Maturing an antibody Fv against an algal prefoldin, one variant at a time

The surface that this binder covers is mostly greasy. It is built from helices near the two ends of the target chain, which show leucine, isoleucine, methionine and phenylalanine side chains with a few polar or charged ones among them, and it runs out into a short loop at the chain's tail. The target is prefoldin from the green algal family Scenedesmaceae, a member of a family of co-chaperones that pass unfolded proteins to chaperonins. The binder is an antibody Fv, a heavy and a light variable domain. Every structure and every change in binding described here was computed, and none was measured.

Target sequence: MPEEKRQQEDLQPFIELQEKLAMNISFQQAVQQQLQRSMISTKRSELTLQELSSMSNSVPMYKQVGKAYFMAPMQQVVDELKDDISGSQDEAKKLVQQREHADKAIRATEAEIQELMKAHPEAVKQLAAMGS

Starting binder: VH: EVKLHQSGAELVNPGASVKISCKAPGYIYVFLVIEWVKQRPGHGLEWIGEILVYFGDTNYNEKFKDKATFTADTSSNTAYMQLSSLTSDDSAVYYCAKLALSYWGQGTTVTVSS VL: DIELTQSPSSMYASLGERVTITCKASQDISKWFNWFQQKPGKSPKTLIYHADKLMDGVPSRFSGSGSGQDYSLIISSLEFEDMGIYYCLQYYDDGFTFGGGTKLELK

Modelled complex:
Amino acid sequence: MPEEKRQQEDLQPFIELQEKLAMNISFQQAVQQQLQRSMISTKRSELTLQELSSMSNSVPMYKQVGKAYFMAPMQQVVDELKDDISGSQDEAKKLVQQREHADKAIRATEAEIQELMKAHPEAVKQLAAMGS
Amino acid sequence: EVKLHQSGAELVNPGASVKISCKAPGYIYVFLVIEWVKQRPGHGLEWIGEILVYFGDTNYNEKFKDKATFTADTSSNTAYMQLSSLTSDDSAVYYCAKLALSYWGQGTTVTVSS
Amino acid sequence: DIELTQSPSSMYASLGERVTITCKASQDISKWFNWFQQKPGKSPKTLIYHADKLMDGVPSRFSGSGSGQDYSLIISSLEFEDMGIYYCLQYYDDGFTFGGGTKLELK
Repeated sequence: MPEEKRQQEDLQPFIELQEKLAMNISFQQAVQQQLQRSMISTKRSELTLQELSSMSNSVPMYKQVGKAYFMAPMQQVVDELKDDISGSQDEAKKLVQQREHADKAIRATEAEIQELMKAHPEAVKQLAAMGS
Repeated sequence: EVKLHQSGAELVNPGASVKISCKAPGYIYVFLVIEWVKQRPGHGLEWIGEILVYFGDTNYNEKFKDKATFTADTSSNTAYMQLSSLTSDDSAVYYCAKLALSYWGQGTTVTVSS
Repeated sequence: DIELTQSPSSMYASLGERVTITCKASQDISKWFNWFQQKPGKSPKTLIYHADKLMDGVPSRFSGSGSGQDYSLIISSLEFEDMGIYYCLQYYDDGFTFGGGTKLELK
């Protein structure tokens, strides 16, 4: 009873680092998925803008607002696409920064685990036997 | 419960090499150790060695250090064992296991043709 | 290397009988010790870990005991499905060693 409790308390730092590592990996994967969605959205807007550059300015463009609309000038559509691309690029920049911060946290946690394993090699066998 | 899934049976020529996989489904556990075990017909069980999957650290039974090579792919949580310079003595069922041999894979039969 | 001497190498028993299989280590292994069962054509199944702890899903008729060098697996009332080969295993240091096995057959 007391010896089993002491053994778990001795392993607690390893368990906490494992949990921290798993959380940071999960966060980085979520950020990567968001980044991929943002890149797809940006590419879609860029292709649309490229198609519009080959068209006459006199070609009507339609926007739907509620039940009705409405020709919009091609320049207004073009300007909105450019704003969308700029916004998507800003979001991607933020997501890249978040991914880099997560990567740093992952590497730091890995280093802490390896240092703790070097200091307590007997604990690794116990942790391997505990499982998930 | 978590099951280890091993690659399928292998029929190989003498002198060739074979690579067996062992996938541990679930989330990443930094302290996951995969053990490798050999079982020949009419013989007991022999421990080949182990790998700490996340960091790649290995520990081999001296008997097998020139026969087996362990690797791992952390992103897929998969351990590999390569057996080299195969002879008829290498014909066996090979198991992977985890949690100090508490959970076992289904086994991979390797047959070295005569 | 740590040797495990498992006995008996084979035995016959009747349904409902109490069965005891023993395993002796060449040195003190401090309960870093498992029992497992293997049925023909199947992978091993661990029954007991850390000398006396029952794996989830293993029937309560199985129990383990022992410390130091001497370990026992006990089946309190033998069932037909308990036929097979039983192995002991030590994992005290950085290696593993297996007992020679005990083939359990119906009388």

Binder residues carry the prefix H: (heavy chain) or L: (light chain) and are numbered sequentially along each chain; residues without a prefix belong to the target. In the starting model, the first heavy-chain loop supplied much of the contact. H:Ile28, H:Tyr29, H:Val30 and H:Phe31 lay along the target's Phe14, Gln18, Leu21, Ile25, Ile113, Met117 and Leu127. The second heavy loop placed H:Tyr54 and H:Phe55 around Glu110, the third rested on Ala129, and the light chain touched Lys125 and Gln126. Each variant below was built on the running best, which at first was this starting binder.

The first variant carried isoleucine in place of H:Tyr54 and tyrosine in place of H:Phe55, both in the second heavy loop. Computationally, it bound far less favorably than the running best. H:Tyr54 had packed against Leu21 and Glu110 and hydrogen-bonded to Glu110, while H:Phe55 had lain against Glu110, Ile113, Gln114 and Met117. The new model settled on no reliable placement, so its contacts cannot be compared. Isoleucine has no polar group to offer Glu110, which may be part of the reason, but the two substitutions were not separated. The starting binder remained the running best.

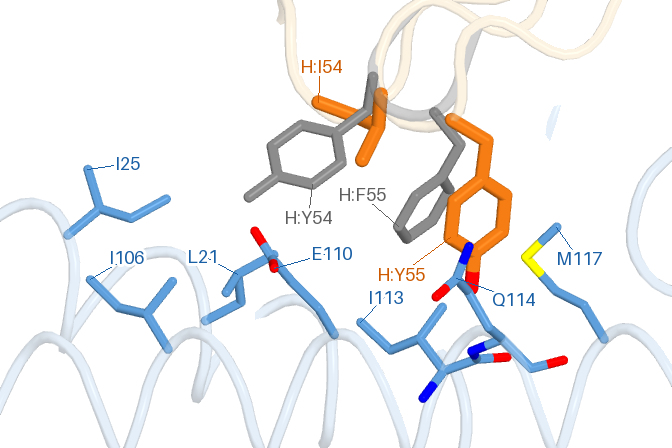
Isoleucine in place of H:Tyr54 and tyrosine in place of H:Phe55, laid onto the earlier pose near Leu21, Glu110, Ile113 and Met117, with old side chains in gray, new ones in orange and target residues in blue. Here and below, any dashes link polar atoms that lie close in one sampled model; the text follows the consensus of the predictions, so the two can differ.

The next variant put leucine in place of H:Tyr54 and methionine in place of L:Tyr91, the latter in the third light-chain loop. Owing to this pair, the complex was predicted to weaken greatly. L:Tyr91 had made only slight contact with Lys125, whereas H:Tyr54 held the contacts already described. Again the model gave no dependable pose. Leucine, like isoleucine, cannot hydrogen-bond to Glu110 through its side chain, which probably hurt, though the light-chain change may have contributed. The running best did not change.

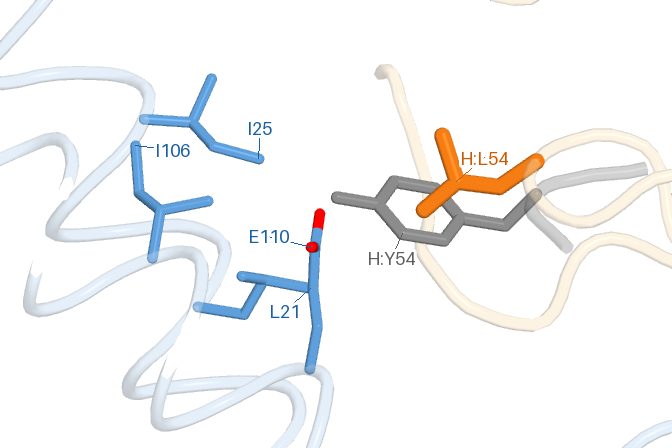
Leucine in place of H:Tyr54, laid onto the earlier pose beside Leu21, Ile25 and Glu110.

Consider next phenylalanine in place of H:Ile28, in the first heavy loop, together with asparagine in place of H:Leu99, in the third. Relative to the running best, the predicted affinity was plainly raised. H:Ile28 had packed on Ile25 alone; H:Phe28 reached Gln18, Leu21, Ala22 and Ile25, and kept the hydrogen bond from its backbone to Gln18. H:Leu99 had packed on Ala129 and Gly131; H:Asn99 kept Ala129 and gained a side-chain hydrogen bond to the backbone of Met130. The larger aromatic ring probably covers more of the greasy helix, but the gain cannot be divided between the two substitutions. This variant became the running best.

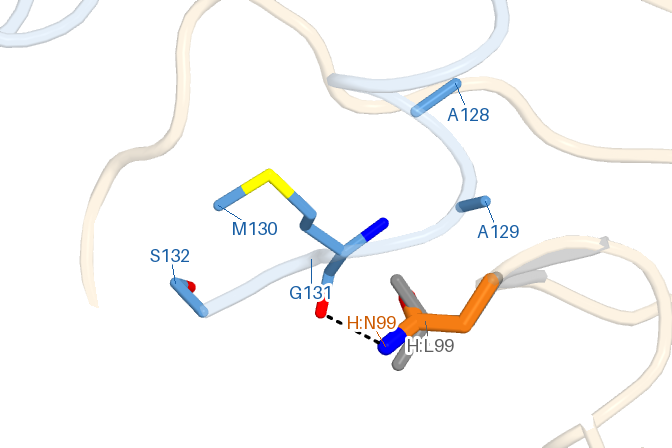
Asparagine in place of H:Leu99, near Ala129, Met130 and Gly131.

A variant followed with serine in place of H:Tyr29 and tyrosine in place of H:Phe55. With both introduced, the predicted affinity fell steeply. H:Tyr29 had packed on Gln18, Leu127 and Gly131 while its side chain hydrogen-bonded to the backbone of Leu127; H:Phe55 had kept its place against Glu110, Ile113, Gln114 and Met117. No trustworthy pose came back. Serine is far smaller than tyrosine and likely left much of that contact unfilled, though the change at H:55 could also have done harm. The variant was set aside.

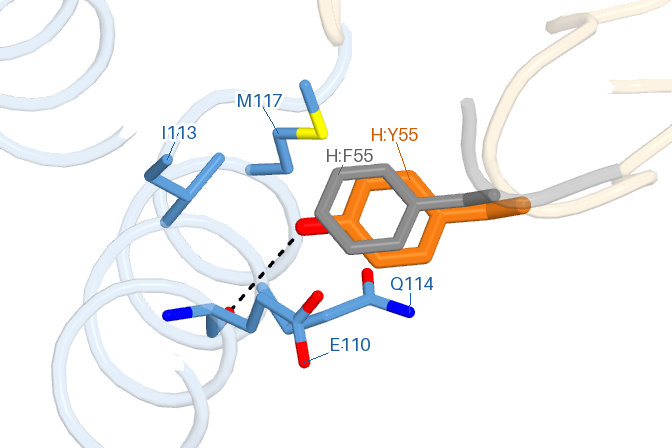
Tyrosine in place of H:Phe55, near Glu110, Ile113, Gln114 and Met117.

Next came a single substitution, valine in place of H:Phe31 in the first heavy loop. Its modelled effect on binding was to weaken it severely. The phenylalanine had packed on Phe14, Ile113, Met117 and Leu127; the valine kept only Met117 and Leu127. The likely reason is size, since valine is too small to span all four target residues. As nothing else was changed, the loss belongs to this position, and the running best was kept.

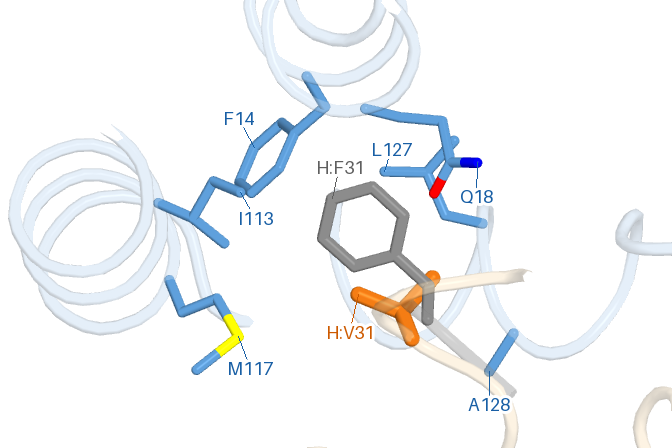
Valine in place of H:Phe31, among Phe14, Ile113, Met117 and Leu127.

The second heavy loop was changed again, with methionine in place of H:Tyr54 and asparagine in place of H:Phe55. Computationally, this binder compared very unfavorably with the running best. There, H:Tyr54 packed on Leu21, Ile25 and Glu110 and hydrogen-bonded to Glu110, and H:Phe55 covered Glu110, Ile113, Gln114 and Met117. The variant had no well-defined pose. Asparagine is small and polar, a poor replacement for an aromatic ring against Ile113 and Met117, but the share due to each substitution is unknown. The running best stood.

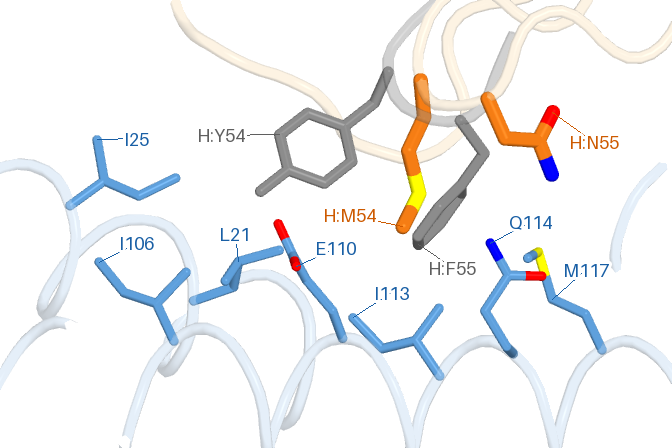
Methionine in place of H:Tyr54 and asparagine in place of H:Phe55, near Leu21, Ile25, Glu110, Ile113 and Met117.

Glutamine in place of H:Val30, again in the first heavy loop, was tried alone. Owing to it, the complex was predicted to weaken greatly. H:Val30 had packed on Gln18, Leu21 and Ile113, with a backbone hydrogen bond to Gln18. The model could not place the variant with confidence. Glutamine is longer and polar, and probably sits badly against Leu21 and Ile113. The valine was retained.

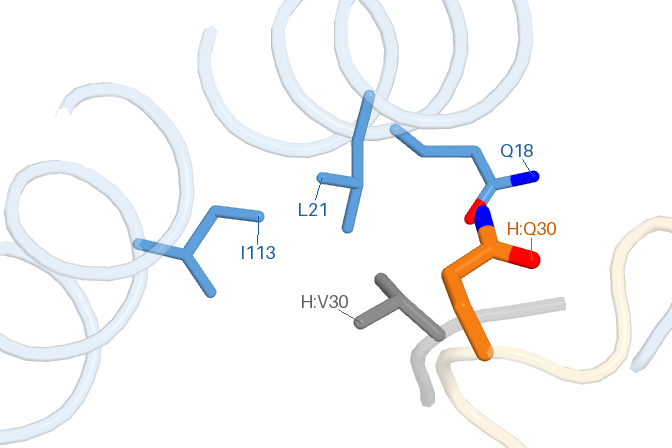
Glutamine in place of H:Val30, laid onto the earlier pose beside Gln18, Leu21 and Ile113.

Consider leucine in place of H:Tyr29, also a single change. Relative to the running best, the computed affinity was lowered by a wide margin. The tyrosine's packing on Gln18, Leu127 and Gly131 and its hydrogen bond to the backbone of Leu127 were gone, leaving only a faint touch on Ser132. The pose shifted as well, and H:Phe28 lost both its packing on Gln18 and its backbone hydrogen bond there. Leucine has neither a ring nor a hydroxyl, so it could not do the tyrosine's work. The running best carried on.

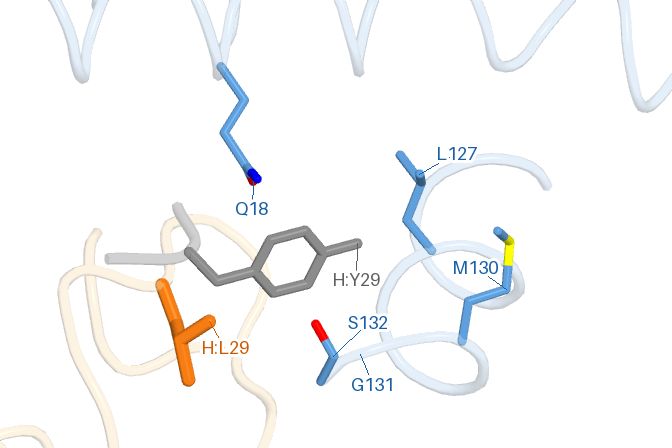
Leucine in place of H:Tyr29, near Gln18, Leu127, Gly131 and Ser132.

Isoleucine in place of H:Phe31 was the next single substitution. With it introduced, the predicted affinity dropped sharply. Isoleucine packed on Met117, Leu127 and Ala128 but gave up Phe14 and Ile113. Elsewhere, H:Tyr29 lost its hydrogen bond to Leu127 and L:Asp93 its backbone hydrogen bond to Lys125, while L:Trp32 gained packing on Lys125. As with valine, a side chain smaller than phenylalanine and without a ring seems unable to fill this site. The phenylalanine stayed.

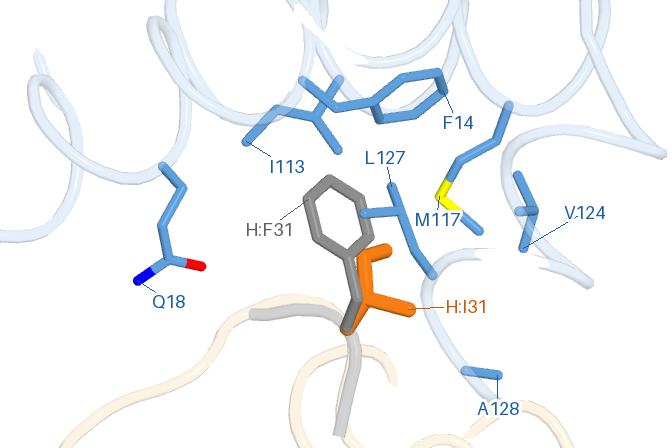
Isoleucine in place of H:Phe31, among Phe14, Ile113, Met117, Leu127 and Ala128.

Another variant paired threonine in place of H:Val30 with phenylalanine in place of H:Asn99. Its effect on binding, as modelled, was to weaken it severely. H:Val30 had packed on Gln18, Leu21 and Ile113; H:Asn99 had packed on Ala129 and hydrogen-bonded to the backbone of Met130. No firm pose was obtained. Phenylalanine cannot make that side-chain hydrogen bond, a plausible cost, but the threonine may matter as much. Neither substitution was carried forward.

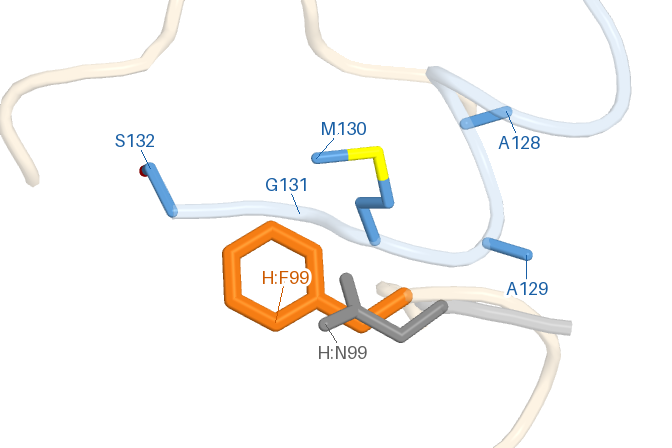
Phenylalanine in place of H:Asn99, laid onto the earlier pose near Ala129, Met130 and Gly131.

Asparagine in place of H:Tyr54 was then combined with threonine in place of L:Asp94, in the third light loop. Computationally, the pair bound far less favorably than the running best. H:Tyr54 had its contacts with Leu21, Ile25 and Glu110, whereas L:Asp94 only grazed Lys125. The pose was again unreliable. Asparagine is polar but much smaller than tyrosine, so it probably covers less of Leu21 and Ile25; the light-chain change remains a possible contributor. The running best was unchanged.

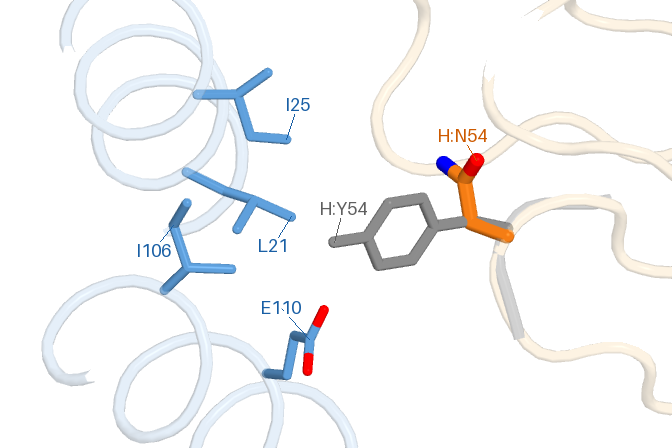
Asparagine in place of H:Tyr54, laid onto the earlier pose beside Leu21, Ile25 and Glu110.

Next, glycine stood alone in place of L:Tyr92, in the third light loop. Owing to this substitution, the complex was predicted to strengthen plainly. The tyrosine had packed on Glu3 and hydrogen-bonded through its backbone to Lys125. Glycine kept the backbone hydrogen bond and lost the packing, and H:Tyr27 also lost its contact with Ser132. These contacts show only losses, so they do not explain the gain; they suggest merely that the tyrosine side chain was dispensable. The glycine was carried forward in a new running best.

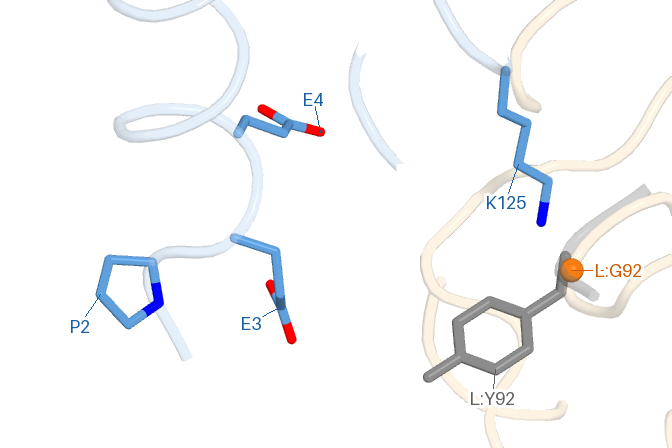
Glycine in place of L:Tyr92, near Glu3 and Lys125.

Consider phenylalanine in place of H:Tyr29 with valine in place of L:Ser30, in the first light loop. Relative to the running best, the predicted affinity was much lowered. H:Tyr29 now packed on Gln18, Leu127, Gly131 and Ser132 and hydrogen-bonded to the backbone of Leu127; L:Ser30 had no steady contact with the target. The variant's pose could not be trusted. Phenylalanine keeps the ring but lacks the hydroxyl, so loss of that hydrogen bond is a reasonable suspicion, though not an isolated one. The tyrosine was kept.

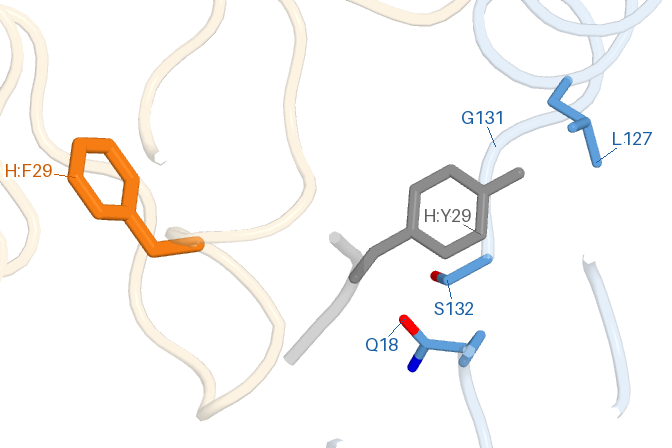
Phenylalanine in place of H:Tyr29, laid onto the earlier pose near Gln18, Leu127, Gly131 and Ser132.

A further variant had leucine in place of H:Phe31 and valine in place of H:Asn99. With both introduced, the predicted affinity fell heavily. The phenylalanine had touched Phe14, Ile113, Met117 and Leu127, and the asparagine had packed on Ala129 and hydrogen-bonded to Met130's backbone. No secure pose emerged. Leucine lacks the aromatic ring, which may have cost contact, but valine's inability to hydrogen-bond through its side chain is an equal candidate. The running best remained.

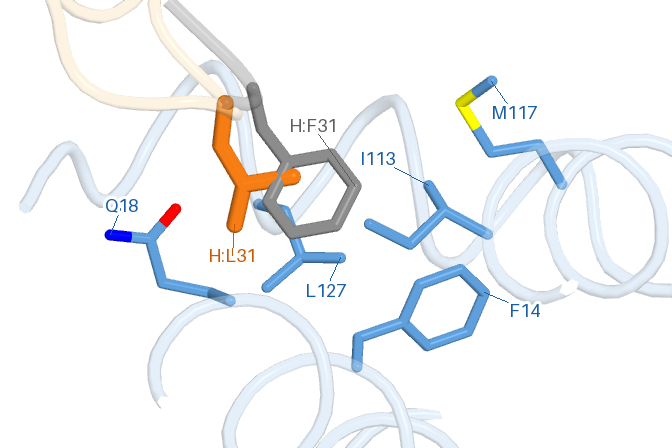
Leucine in place of H:Phe31, laid onto the earlier pose among Phe14, Ile113, Met117 and Leu127.

Isoleucine was then restored in place of H:Phe28, alongside asparagine in place of H:Tyr29. The computed effect on binding was to weaken it, plainly but less drastically than in most weakened variants. H:Ile28 kept its backbone hydrogen bond to Gln18 but packed only on Ile25, losing Gln18, Leu21 and Ala22. H:Asn29 merely brushed Gln18. H:Val30 lost Leu21, and H:Leu52 lost Met117. Both new side chains are smaller and lack a ring, which fits the thinner contact, but their effects cannot be told apart. The running best held.

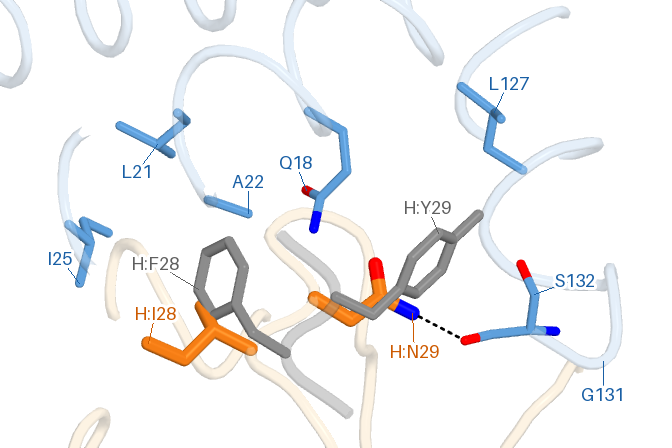
Isoleucine in place of H:Phe28 and asparagine in place of H:Tyr29, near Gln18, Leu21, Ile25 and Leu127.

The same two positions changed once more, to tyrosine in place of H:Phe28 and phenylalanine in place of H:Tyr29. Computationally, this binder fared far worse than the running best. The model moved it to a different pose, where H:Tyr28 packed on Gln34 and hydrogen-bonded to Glu91, and H:Phe29 had no lasting contact. The added hydroxyl at H:28 may suit the greasy Leu21 and Ile25 less well, but the lost hydroxyl at H:29 could equally be to blame. Both original residues stayed.

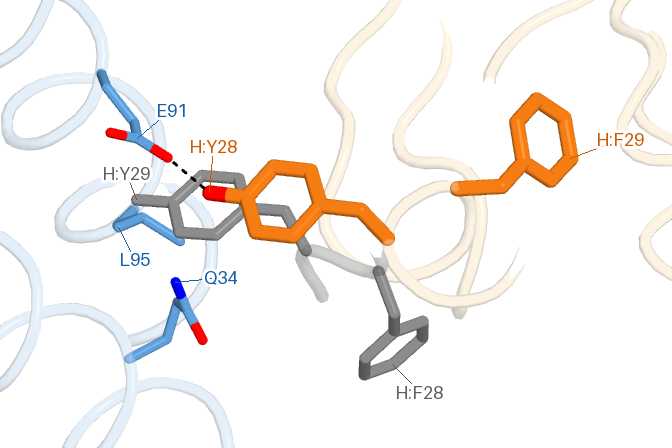
Tyrosine in place of H:Phe28 and phenylalanine in place of H:Tyr29, with the old binder laid onto the new pose near Gln34 and Glu91.

One more variant joined threonine in place of H:Val30 to phenylalanine in place of H:Leu52, in the second heavy loop. Owing to the pair, the complex was predicted to weaken greatly. H:Val30 had packed on Gln18, Leu21 and Ile113, and H:Leu52 on Met117. In the new model the binder sat elsewhere, with H:Thr30 just touching Gln89 and H:Phe52 packed on Met39, Thr42 and Lys43. Threonine is more polar than valine, perhaps a poorer match for Leu21 and Ile113, but the bulkier H:Phe52 may also have upset the fit. Neither was kept.

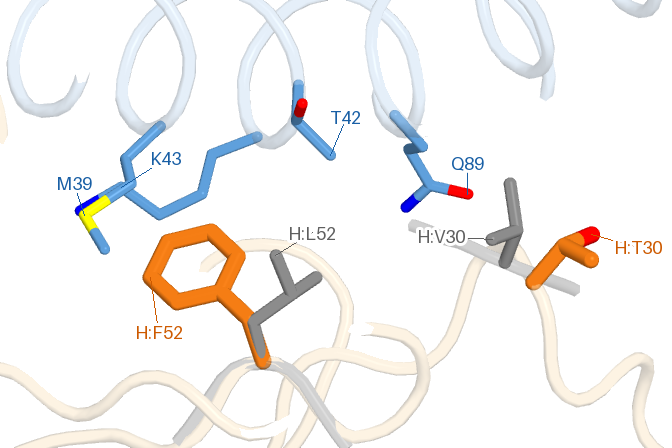
Threonine in place of H:Val30 and phenylalanine in place of H:Leu52, with the old binder laid onto the new pose near Met39, Thr42, Lys43 and Gln89.

The overall best was therefore the variant with glycine at L:92, which also carried H:Phe28 and H:Asn99. It was predicted to bind far better than the starting binder, in a pose modelled with confidence.

Best binder: VH: EVKLHQSGAELVNPGASVKISCKAPGYFYVFLVIEWVKQRPGHGLEWIGEILVYFGDTNYNEKFKDKATFTADTSSNTAYMQLSSLTSDDSAVYYCAKNALSYWGQGTTVTVSS VL: DIELTQSPSSMYASLGERVTITCKASQDISKWFNWFQQKPGKSPKTLIYHADKLMDGVPSRFSGSGSGQDYSLIISSLEFEDMGIYYCLQYGDDGFTFGGGTKLELK

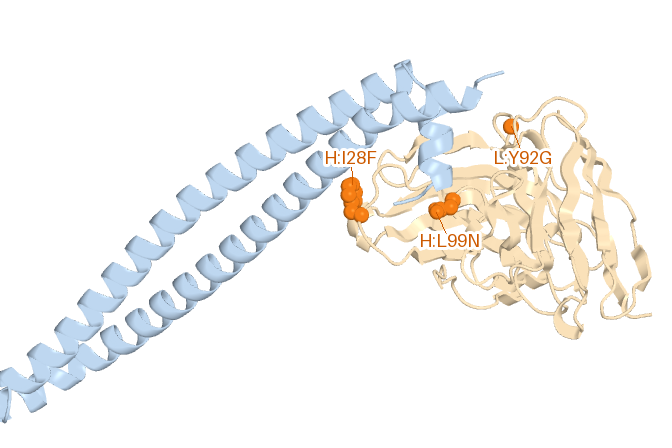
The whole complex, with the target in pale blue, the binder in pale orange, and the side chains that differ from the starting binder as orange spheres.

What this target wants, according to the predictions, is a snug, largely greasy first heavy loop. The clearest case is H:31, where phenylalanine is favored against Phe14, Ile113, Met117 and Leu127; valine and isoleucine each failed alone, and leucine failed in company. At H:30 a small greasy valine is favored beside Leu21 and Ile113. Glutamine failed there alone, and threonine failed only in pairs. At H:29 tyrosine is favored for its ring and its hydrogen bond to Leu127's backbone. Leucine failed alone, while the evidence against serine, phenylalanine and asparagine is shared with other changes. Phenylalanine at H:28 looks helpful over Leu21, Ala22 and Ile25, though it was never tested by itself.

In the second heavy loop, the predictions favor keeping tyrosine at H:54, to pack on Leu21 and Ile25 and hydrogen-bond to Glu110, and phenylalanine at H:55 over Ile113 and Met117. Every replacement at these positions came with another change, so that advice is less certain. The same caution applies to asparagine at H:99, whose side chain can hydrogen-bond to Met130's backbone, and to leucine at H:52. On the light chain, backbone hydrogen bonds to Lys125 appear to matter more than a large side chain at L:92, where glycine was favored. Above all, the predictions advise against shrinking the aromatic residues of the first heavy loop or placing polar groups against its greasy contacts.